# Nanobody design against protein RnfH

Target, protein RnfH from Burkholderiales: MAQADMVRISVCYARPDSVFLKEFDVLQGTTIAAAIVSSGVQQVCPEIDPSTMRVGIYGKLKTPDTVVRTGDRVEIYRALTADPKLARRRRVQKTRESGTREGQKWLRGGA

Starting nanobody, numbered sequentially rather than by an antibody scheme: QLQLVESGGGLVQPGGSLRLSCAASGFTSNDNNMAWVRQPHGKGLEYIAQITSNSKYIYYSDSVKGRFTISRDNAKNTLYLQMNSLKPEDTAMYYCAKSQEEGGRTRWYKGQGTQVTVSS

Computed backbone of the complex, before any changes:
């Protein structure tokens, strides 16, 4: 039985009030998505949905099937929201924190 | 002595099914992740499925999602891969992998593999 080649990485997920960060070894060839499963982050942060999560390495967006390398910090970003109200609020926040009520006015169906 | 022994490989026609097994022995606990990786001839390893020790969290690569099912039986120290709707591109050597904590570090072990060939 031969020991397999490994790479050492970390997995990071930030909530507004807390941060998950774990450094550990994974099998060479492990993808970002597989590393996230190995990290145990989903047990601590069950809101993470592998089908919708956005991921990256050191602030750069990557596909979940990207193979990790030693020294990579895998970052999980909160899922994108398609809510037009939140999208309009984000654009207003680019210049100032305010004004979400006018964004709500654009919703079809009487918002 | 640590062992991972894969079985269940063989020759199958496209659209067919196979069930791979991996018997693990000598590991100190079932508190580890287990995975299937494959290597097509002349190519690099592809990480295709992974399951946590309690079977609650599972990863599949997009290439196998919906067709393959990973499972484990901790009482038997056995990992399984049910492969349905097999395609010629699934042809590869399939390896079982298992992690173990050793001296405060996670170590990964990989078996010798079992060949799966999908051809008409």
């Amino acid at each position: 039985m031969a020991q397999a080649d490994m790479v050492r990485i970390s997995v990071c997920y930030a909530r507004p009030d807390s941060v998950f960060l774990k450094e550990f070894d994974v099998l060479q060839g492990t993808t970002i998505a597989a590393a996230i499963v190995s990290s145990g982050v989903q047990q601590v942060c069950p809101e993470i949905d592998p089908s919708t999560m956005r991921v990256g390495i050191y602030g750069k967006l990557k596909t979940p099937d990207t193979v990790v390398r030693t020294g990579d910090r895998v970052e999980i970003y909160r899922a994108l929201t398609a809510d037009p109200k939140l999208a309009r609020r984000r654009r207003v926040q680019k210049t100032r924190e305010s004004g979400t009520r006018e964004g709500q006015k654009w919703l079809r169906g009487g918002a | 002595q640590l062992q991972l022994v894969e079985s269940g490989g063989g020759l199958v026609q496209p659209g067919g099914s196979l069930r791979l097994s991996c018997a693990a022995s000598g590991f100190t606990s079932n508190d580890n992740n287990m995975a299937w990786v494959r290597q097509p001839h002349g190519k690099g390893l592809e990480y295709i499925a992974q399951i946590t020790s309690n079977s609650k969290y599972i990863y599949y690569s997009d290439s196998v999602k919906g067709r393959f099912t990973i499972s484990r039986d901790n009482a038997k120290n056995t990992l399984y891969l049910q492969m349905n709707s097999l395609k010629p591109e699934d042809t590869a050597m399939y390896y079982c992998a298992k992690s173990q904590e050793e001296g405060g570090r996670t170590r990964w072990y990989k078996g010798q593999g079992t060949q799966v060939t999908v051809s008409s």

All structures and outcomes here were predicted by computation, and none was measured in an experiment.

Round 1. Q50Y came out behind the starting design in the prediction. The binder's Q50 had hydrogen-bonded to target S38 and the backbone of A34, both in a helix. Tyrosine lay against V37 and S38 but made neither bond, and binder L4 lost contact with target M1. A bulky ring was apparently a poor substitute for an amide here, and the starting design remained the incumbent.

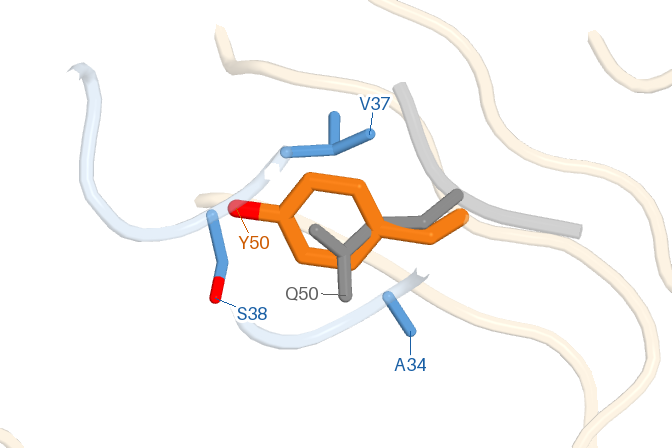
Q50Y beside target A34, V37 and S38, with the old side chain gray, the new one orange and the target's residues blue. Here and below, any dashes link polar atoms that lie close in one sampled model; some don't hold up in repeat predictions, and the text doesn't count them.

Round 2. R105H/T106H/W108L ranked far lower and was discarded. In the incumbent, binder W108 rested on target M6, V26 and L27, paired its backbone with that of A4, and hydrogen-bonded to the backbone of D25. Binder R105 only grazed target D25, and T106 grazed M6 and D25. The variant could not be placed reliably on the target. Losing the tryptophan seemed the likeliest cause, although this round did not separate the changes.

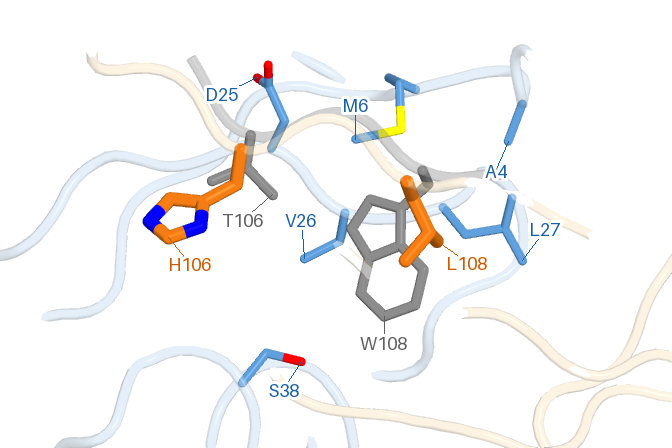
W108L and T106H with target A4, M6, D25, V26, L27 and S38.

Round 3. Y57F was predicted to be neutral, so the incumbent stayed. Phenylalanine kept the tyrosine's contact with target Q42 and Q43 but, lacking the hydroxyl, lost the hydrogen bond to the Q42 backbone. Binder R107 also came away from target M6. The hydroxyl appeared to add little as long as the ring remained.

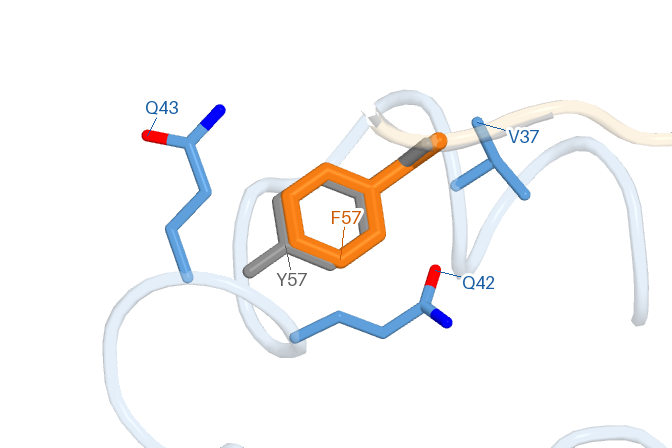
Y57F near target V37, Q42 and Q43.

Round 4. Q50N was predicted to strengthen binding and became the incumbent. Asparagine, one methylene shorter than glutamine, retained the hydrogen bonds to target S38 and the A34 backbone while adding contact with V37. Binder N33 now met target S38, though binder R107 lost contact with target M6. The shorter amide may have let the target helix settle closer without sacrificing polar interactions.

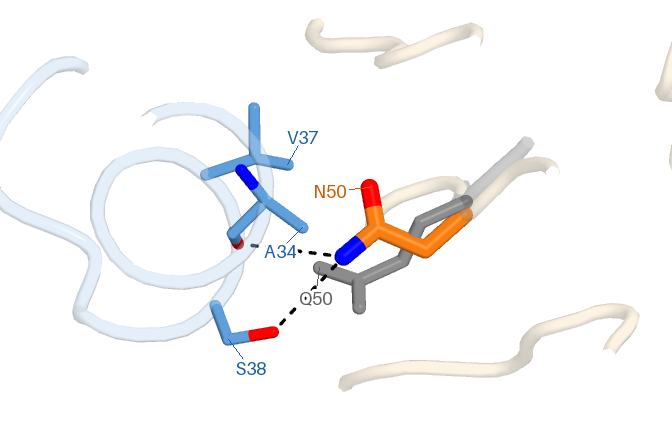
Q50N alongside target A34, V37 and S38.

Round 5. Y57P was computed to be strongly unfavorable and was dropped. The binder's tyrosine had lain against target Q42 and Q43 and bonded to the Q42 backbone, whereas the proline variant yielded no dependable model of the complex. Proline has neither an aromatic face nor a backbone NH, so it may have both removed the contact and distorted the local chain.

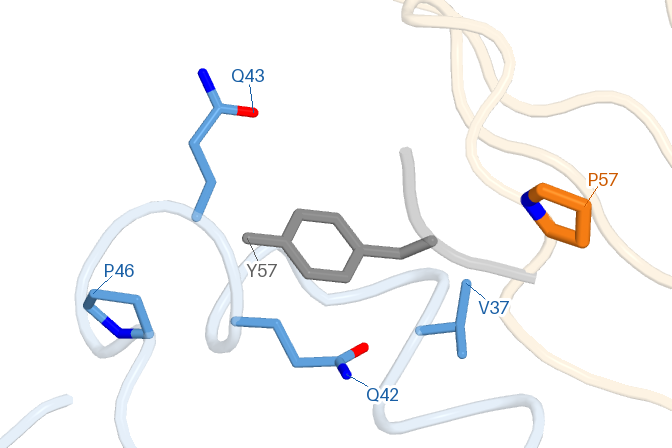
Y57P laid onto the earlier design's pose, with target V37, Q42, Q43 and P46.

Round 6. W108V was predicted to weaken binding greatly, and the tryptophan was kept. Valine still touched target V26 and L27 but lost M6 and the hydrogen bonds to the A4 and D25 backbones. Binder Y59 also stopped resting on target T31. This isolated change suggested that hydrophobicity was not enough at position 108, where the broad indole could span neighboring target strands and donate a hydrogen bond as well.

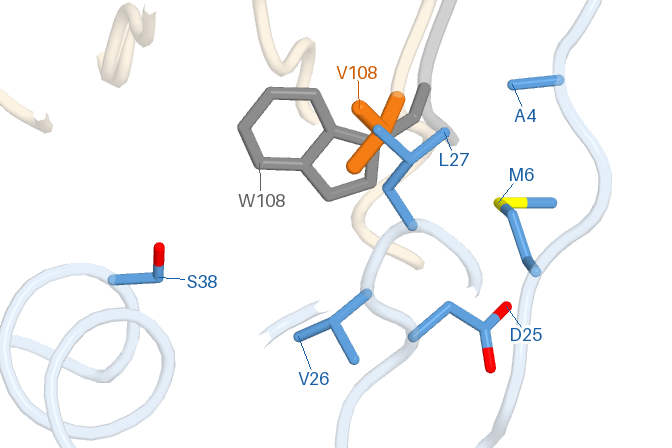
W108V among target A4, M6, D25, V26, L27 and S38.

Round 7. Y57M came out far behind in the prediction and was not retained. Methionine stayed in contact with target Q42 but lost Q43 and the bond to the Q42 backbone. Because phenylalanine had given up that bond at no evident cost, the more plausible problem was replacing a flat, rigid ring with a narrow, flexible chain.

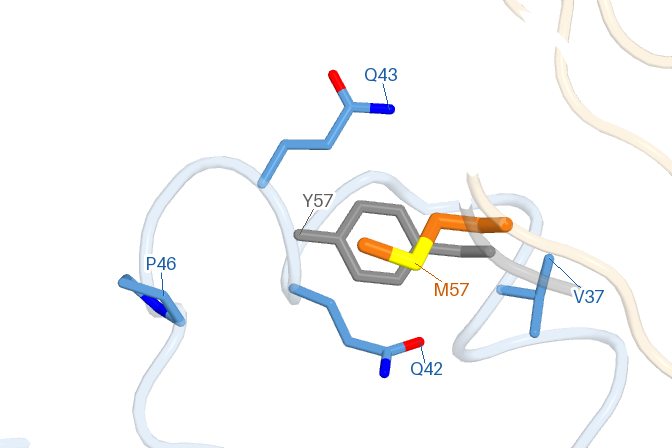
Y57M next to target V37, Q42, Q43 and P46.

Round 8. N50V/Y57F/Y109W was predicted to be deleterious, leaving the incumbent in place. Binder V50 touched target A34 and V37 but could not reproduce the asparagine's hydrogen bonds. Binder F57 kept target Q42 and Q43 without the backbone bond, and W109 added target A2 to the tyrosine's contacts with M1 and Q3. Elsewhere, binder L4 and Y59 no longer lay against target M1 and T31, respectively. Since Y57F alone had been neutral, the missing amide at position 50 was a reasonable suspect, but Y109W could not be cleared.

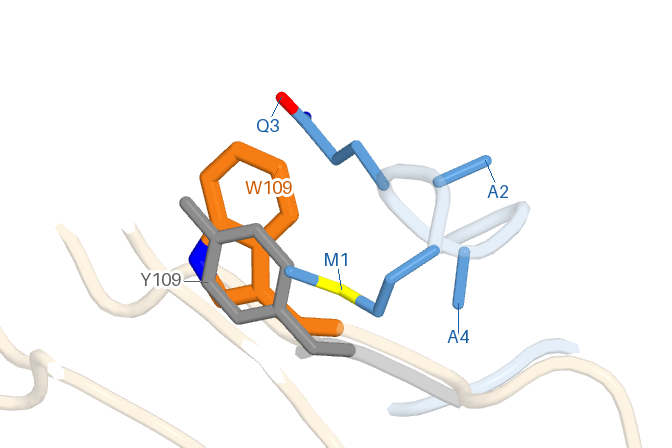
Y109W with target M1, A2, Q3 and A4.

Round 9. N33Y ranked higher and joined Q50N in the incumbent. The binder's N33 had touched target S38 and hydrogen-bonded to its backbone; tyrosine kept the contact without the bond. Binder N50 lost its own bond to target S38 but gained close contact with A34. The design therefore advanced despite shedding hydrogen bonds, perhaps because the larger ring improved the fit against the helix.

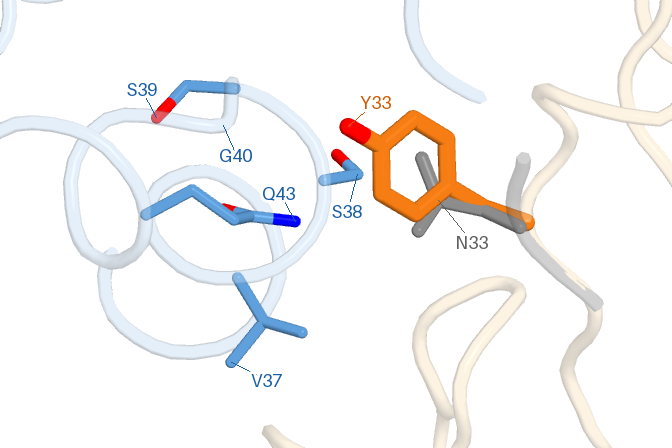
N33Y beside target V37, S38, S39, G40 and Q43.

Round 10. Y33N/N50Q/T106N was computed to be highly unfavorable and was rejected. Binder N33 only brushed target S38, where the tyrosine had sat closely. Binder Q50 bonded to target S38 but lacked the asparagine's bond to the A34 backbone and its contact with A34 and V37. Binder N106 gained a hydrogen bond to the backbone of target D25, which threonine had merely grazed. That addition apparently could not compensate for reversing both earlier gains.

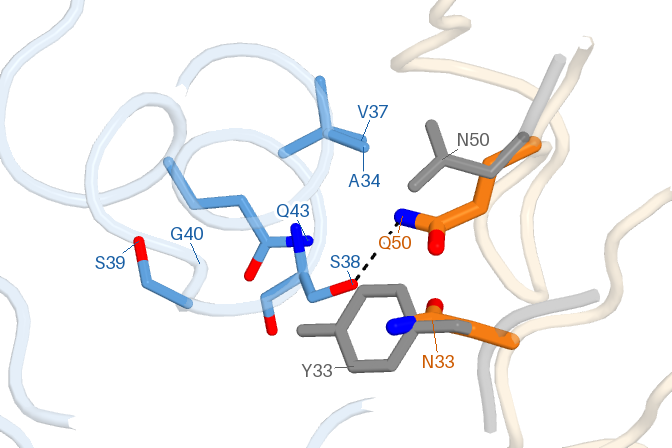
N50Q and Y33N with target A34, V37, S38, S39, G40 and Q43.

Round 11. I58Y ranked about level with the incumbent and was not adopted in this round. Isoleucine and tyrosine alike made only marginal contact with target V37. Although it lay between the binder's interface residues Y57 and Y59, position 58 seemed to offer little of its side chain to the target.

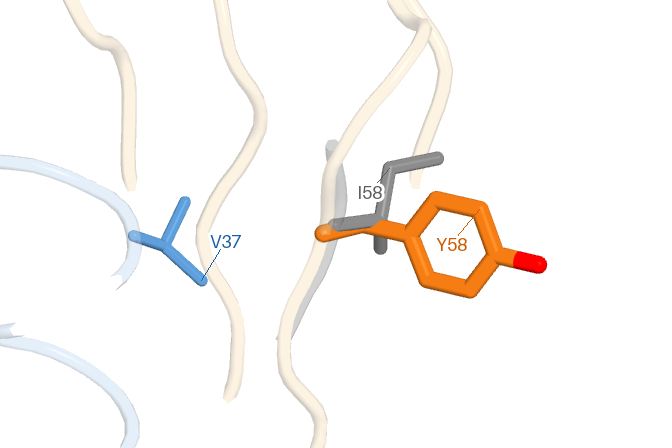
I58Y near target V37.

Round 12. The prediction put Y33H/N50Q/T52G far behind, and the incumbent stood. Binder H33 still met target S38, but Q50 again exchanged its interactions with target A34 and V37 for a bond to S38. Glycine at binder position 52 lost the threonine's faint contact with target V37 and Q43, and may have loosened the backbone. The return to glutamine probably contributed, given round 4, but the loss could not be divided among the changes.

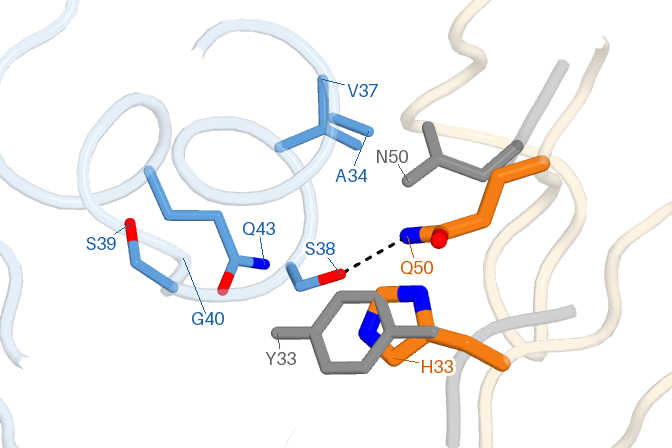
N50Q and Y33H with target A34, V37, S38, S39, G40 and Q43.

Round 13. D31N/T52S/I58Y came out ahead in the prediction, and all three changes were carried forward. Binder position 31 had no consistent target contact before or after. Binder S52 grazed target Q43, where threonine had also grazed V37, and Y58 remained at the fringe of target V37. The new contacts arose elsewhere, between binder Y33 and target V37 and between binder K110 and target A4. The changed residues' own contacts did not explain the gain, which may have reflected a small shift in how the nanobody sat, and no single change could be credited.

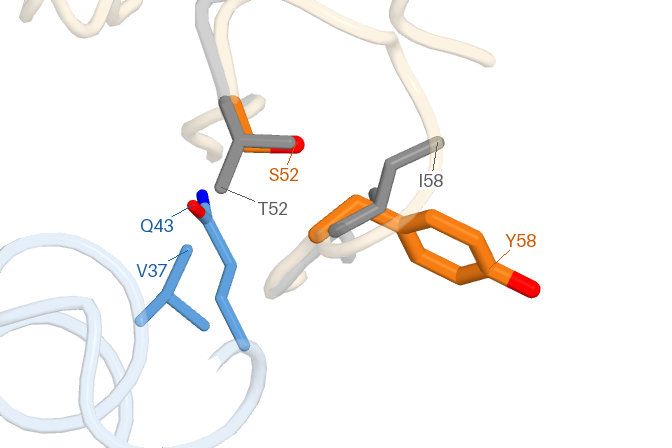
T52S and I58Y near target V37 and Q43.

Round 14. Y59L was predicted to weaken binding and was set aside. The binder's tyrosine had lain along target T31, A33 and A34 and hydrogen-bonded to T31. Leucine kept the alanines and reached V37 but lost T31 entirely. Binder Y47 also lost target L27. Binder D62 moved away from the similarly charged target D65, but any relief was evidently insufficient. The site seemed to suit a ring with a polar tip that could reach the threonine.

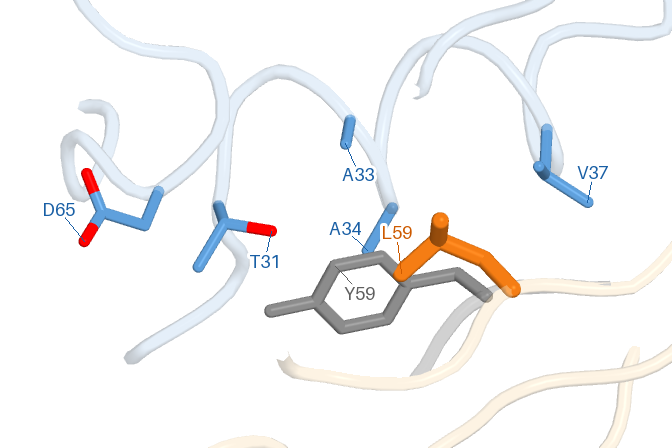
Y59L with target T31, A33, A34, V37 and D65.

Round 15. R107S was computed to be neutral, and arginine stayed in the incumbent. Serine preserved both the contact and the hydrogen bond with target Q3. The salt bridge to target D25 disappeared, as did the contact of binder K110 with target A4. The charge pair apparently contributed little, as is common for salt bridges exposed to water.

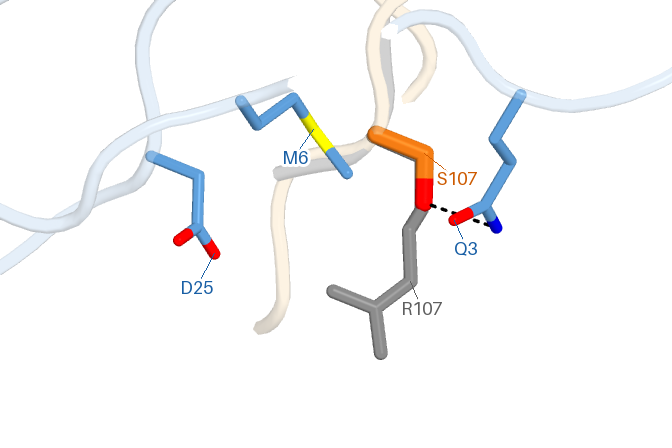
R107S beside target Q3, M6 and D25.

Round 16. Y57W came out roughly even in the prediction and was not taken up. Tryptophan covered target Q42 and Q43 and extended to P46, but lost the bond to the Q42 backbone, while binder K110 lost target A4. Together with the phenylalanine, methionine and proline results, this suggested that position 57 needed an aromatic ring but was tolerant about which one.

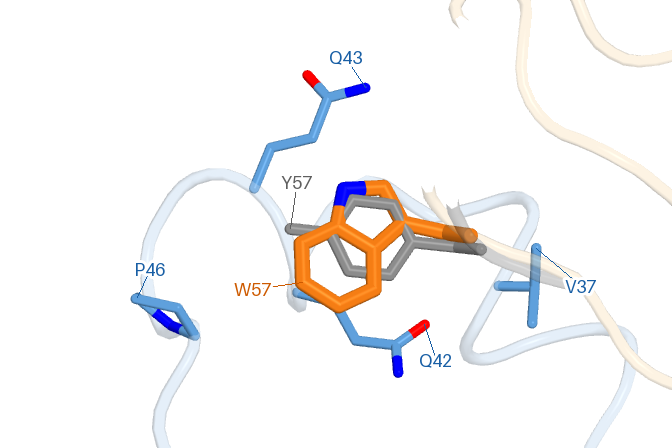
Y57W alongside target V37, Q42, Q43 and P46.

Round 17. N50Q ranked lower, so asparagine remained. Glutamine kept the hydrogen bond to the backbone of target A34 but lost the close fit against A34 and V37. A new bond from binder Y33 to the backbone of target V37 did not make up the difference. This reversal echoed round 4 and supported the inference that the shorter amide fitted the helix better.

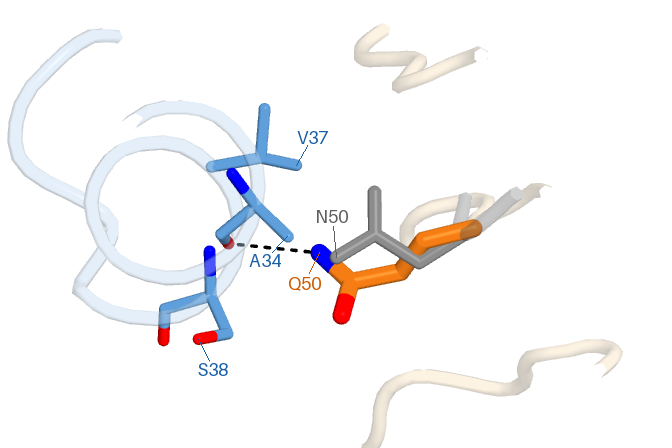
N50Q next to target A34, V37 and S38.

Round 18. Y33H/Y58I/T106Q was predicted to be strongly deleterious and was discarded. In the incumbent, binder Y33 lay against target V37 and S38 and hydrogen-bonded to Q43 and the G40 backbone. The smaller histidine reached only S38, bonding to its backbone. Binder position 58 still only skimmed target V37, and position 106 still skimmed target M6, F24 and D25. Binder N50 regained a bond to target S38, while binder Y59 and K110 no longer rested on target T31 and A4, respectively. The contacts pointed to the loss of Y33 as the main cause, although Y33H was never tested alone.

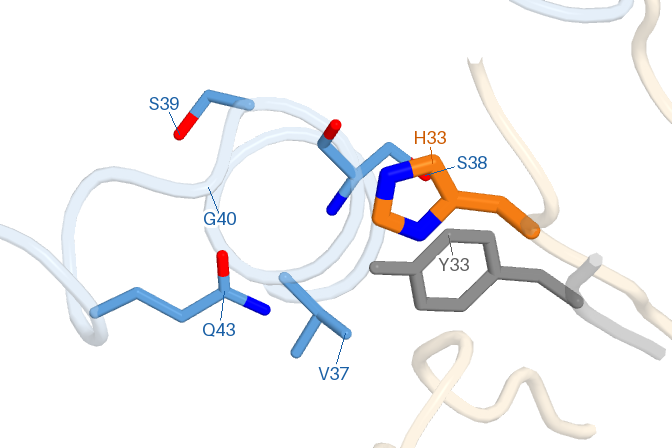
Y33H with target V37, S38, S39, G40 and Q43.

The best design was the incumbent from round 13, carrying D31N/N33Y/Q50N/T52S/I58Y. It ranked far higher than the starting nanobody, and its interface was predicted with confidence.

Final sequence: QLQLVESGGGLVQPGGSLRLSCAASGFTSNNNYMAWVRQPHGKGLEYIANISSNSKYYYYSDSVKGRFTISRDNAKNTLYLQMNSLKPEDTAMYYCAKSQEEGGRTRWYKGQGTQVTVSS

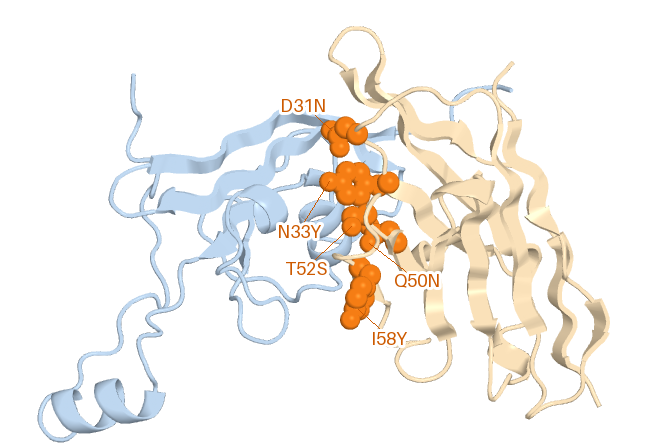
The whole final complex, with the target pale blue, the binder pale orange and the side chains that differ from the start as orange spheres.

The predictions favored a binder that engaged both the target's helical surface and its adjoining strands and N-terminus. Along the helical surface, they favored a short amide, N50, against target A34 and V37, surrounded by aromatic side chains. These were Y33 across target V37 and S38, Y59 reaching target T31, and tyrosine, phenylalanine or tryptophan at position 57 over target Q42 and Q43. On the strands, they strongly favored W108, which combined broad contact with target M6, V26 and L27 with hydrogen bonds to the target backbone. Binder Y47 lay between these regions and Y109 covered the target's N-terminus, but the former was never varied and the latter never alone. Position 58 accepted isoleucine or tyrosine, and position 107 accepted arginine or serine.

The predictions disfavored a small aliphatic residue at binder position 108, methionine or proline at 57, leucine at 59, glutamine or tyrosine at 50, and asparagine or possibly histidine at 33. In general, they rewarded close fit and aromatic coverage more consistently than an extra hydrogen bond or salt bridge.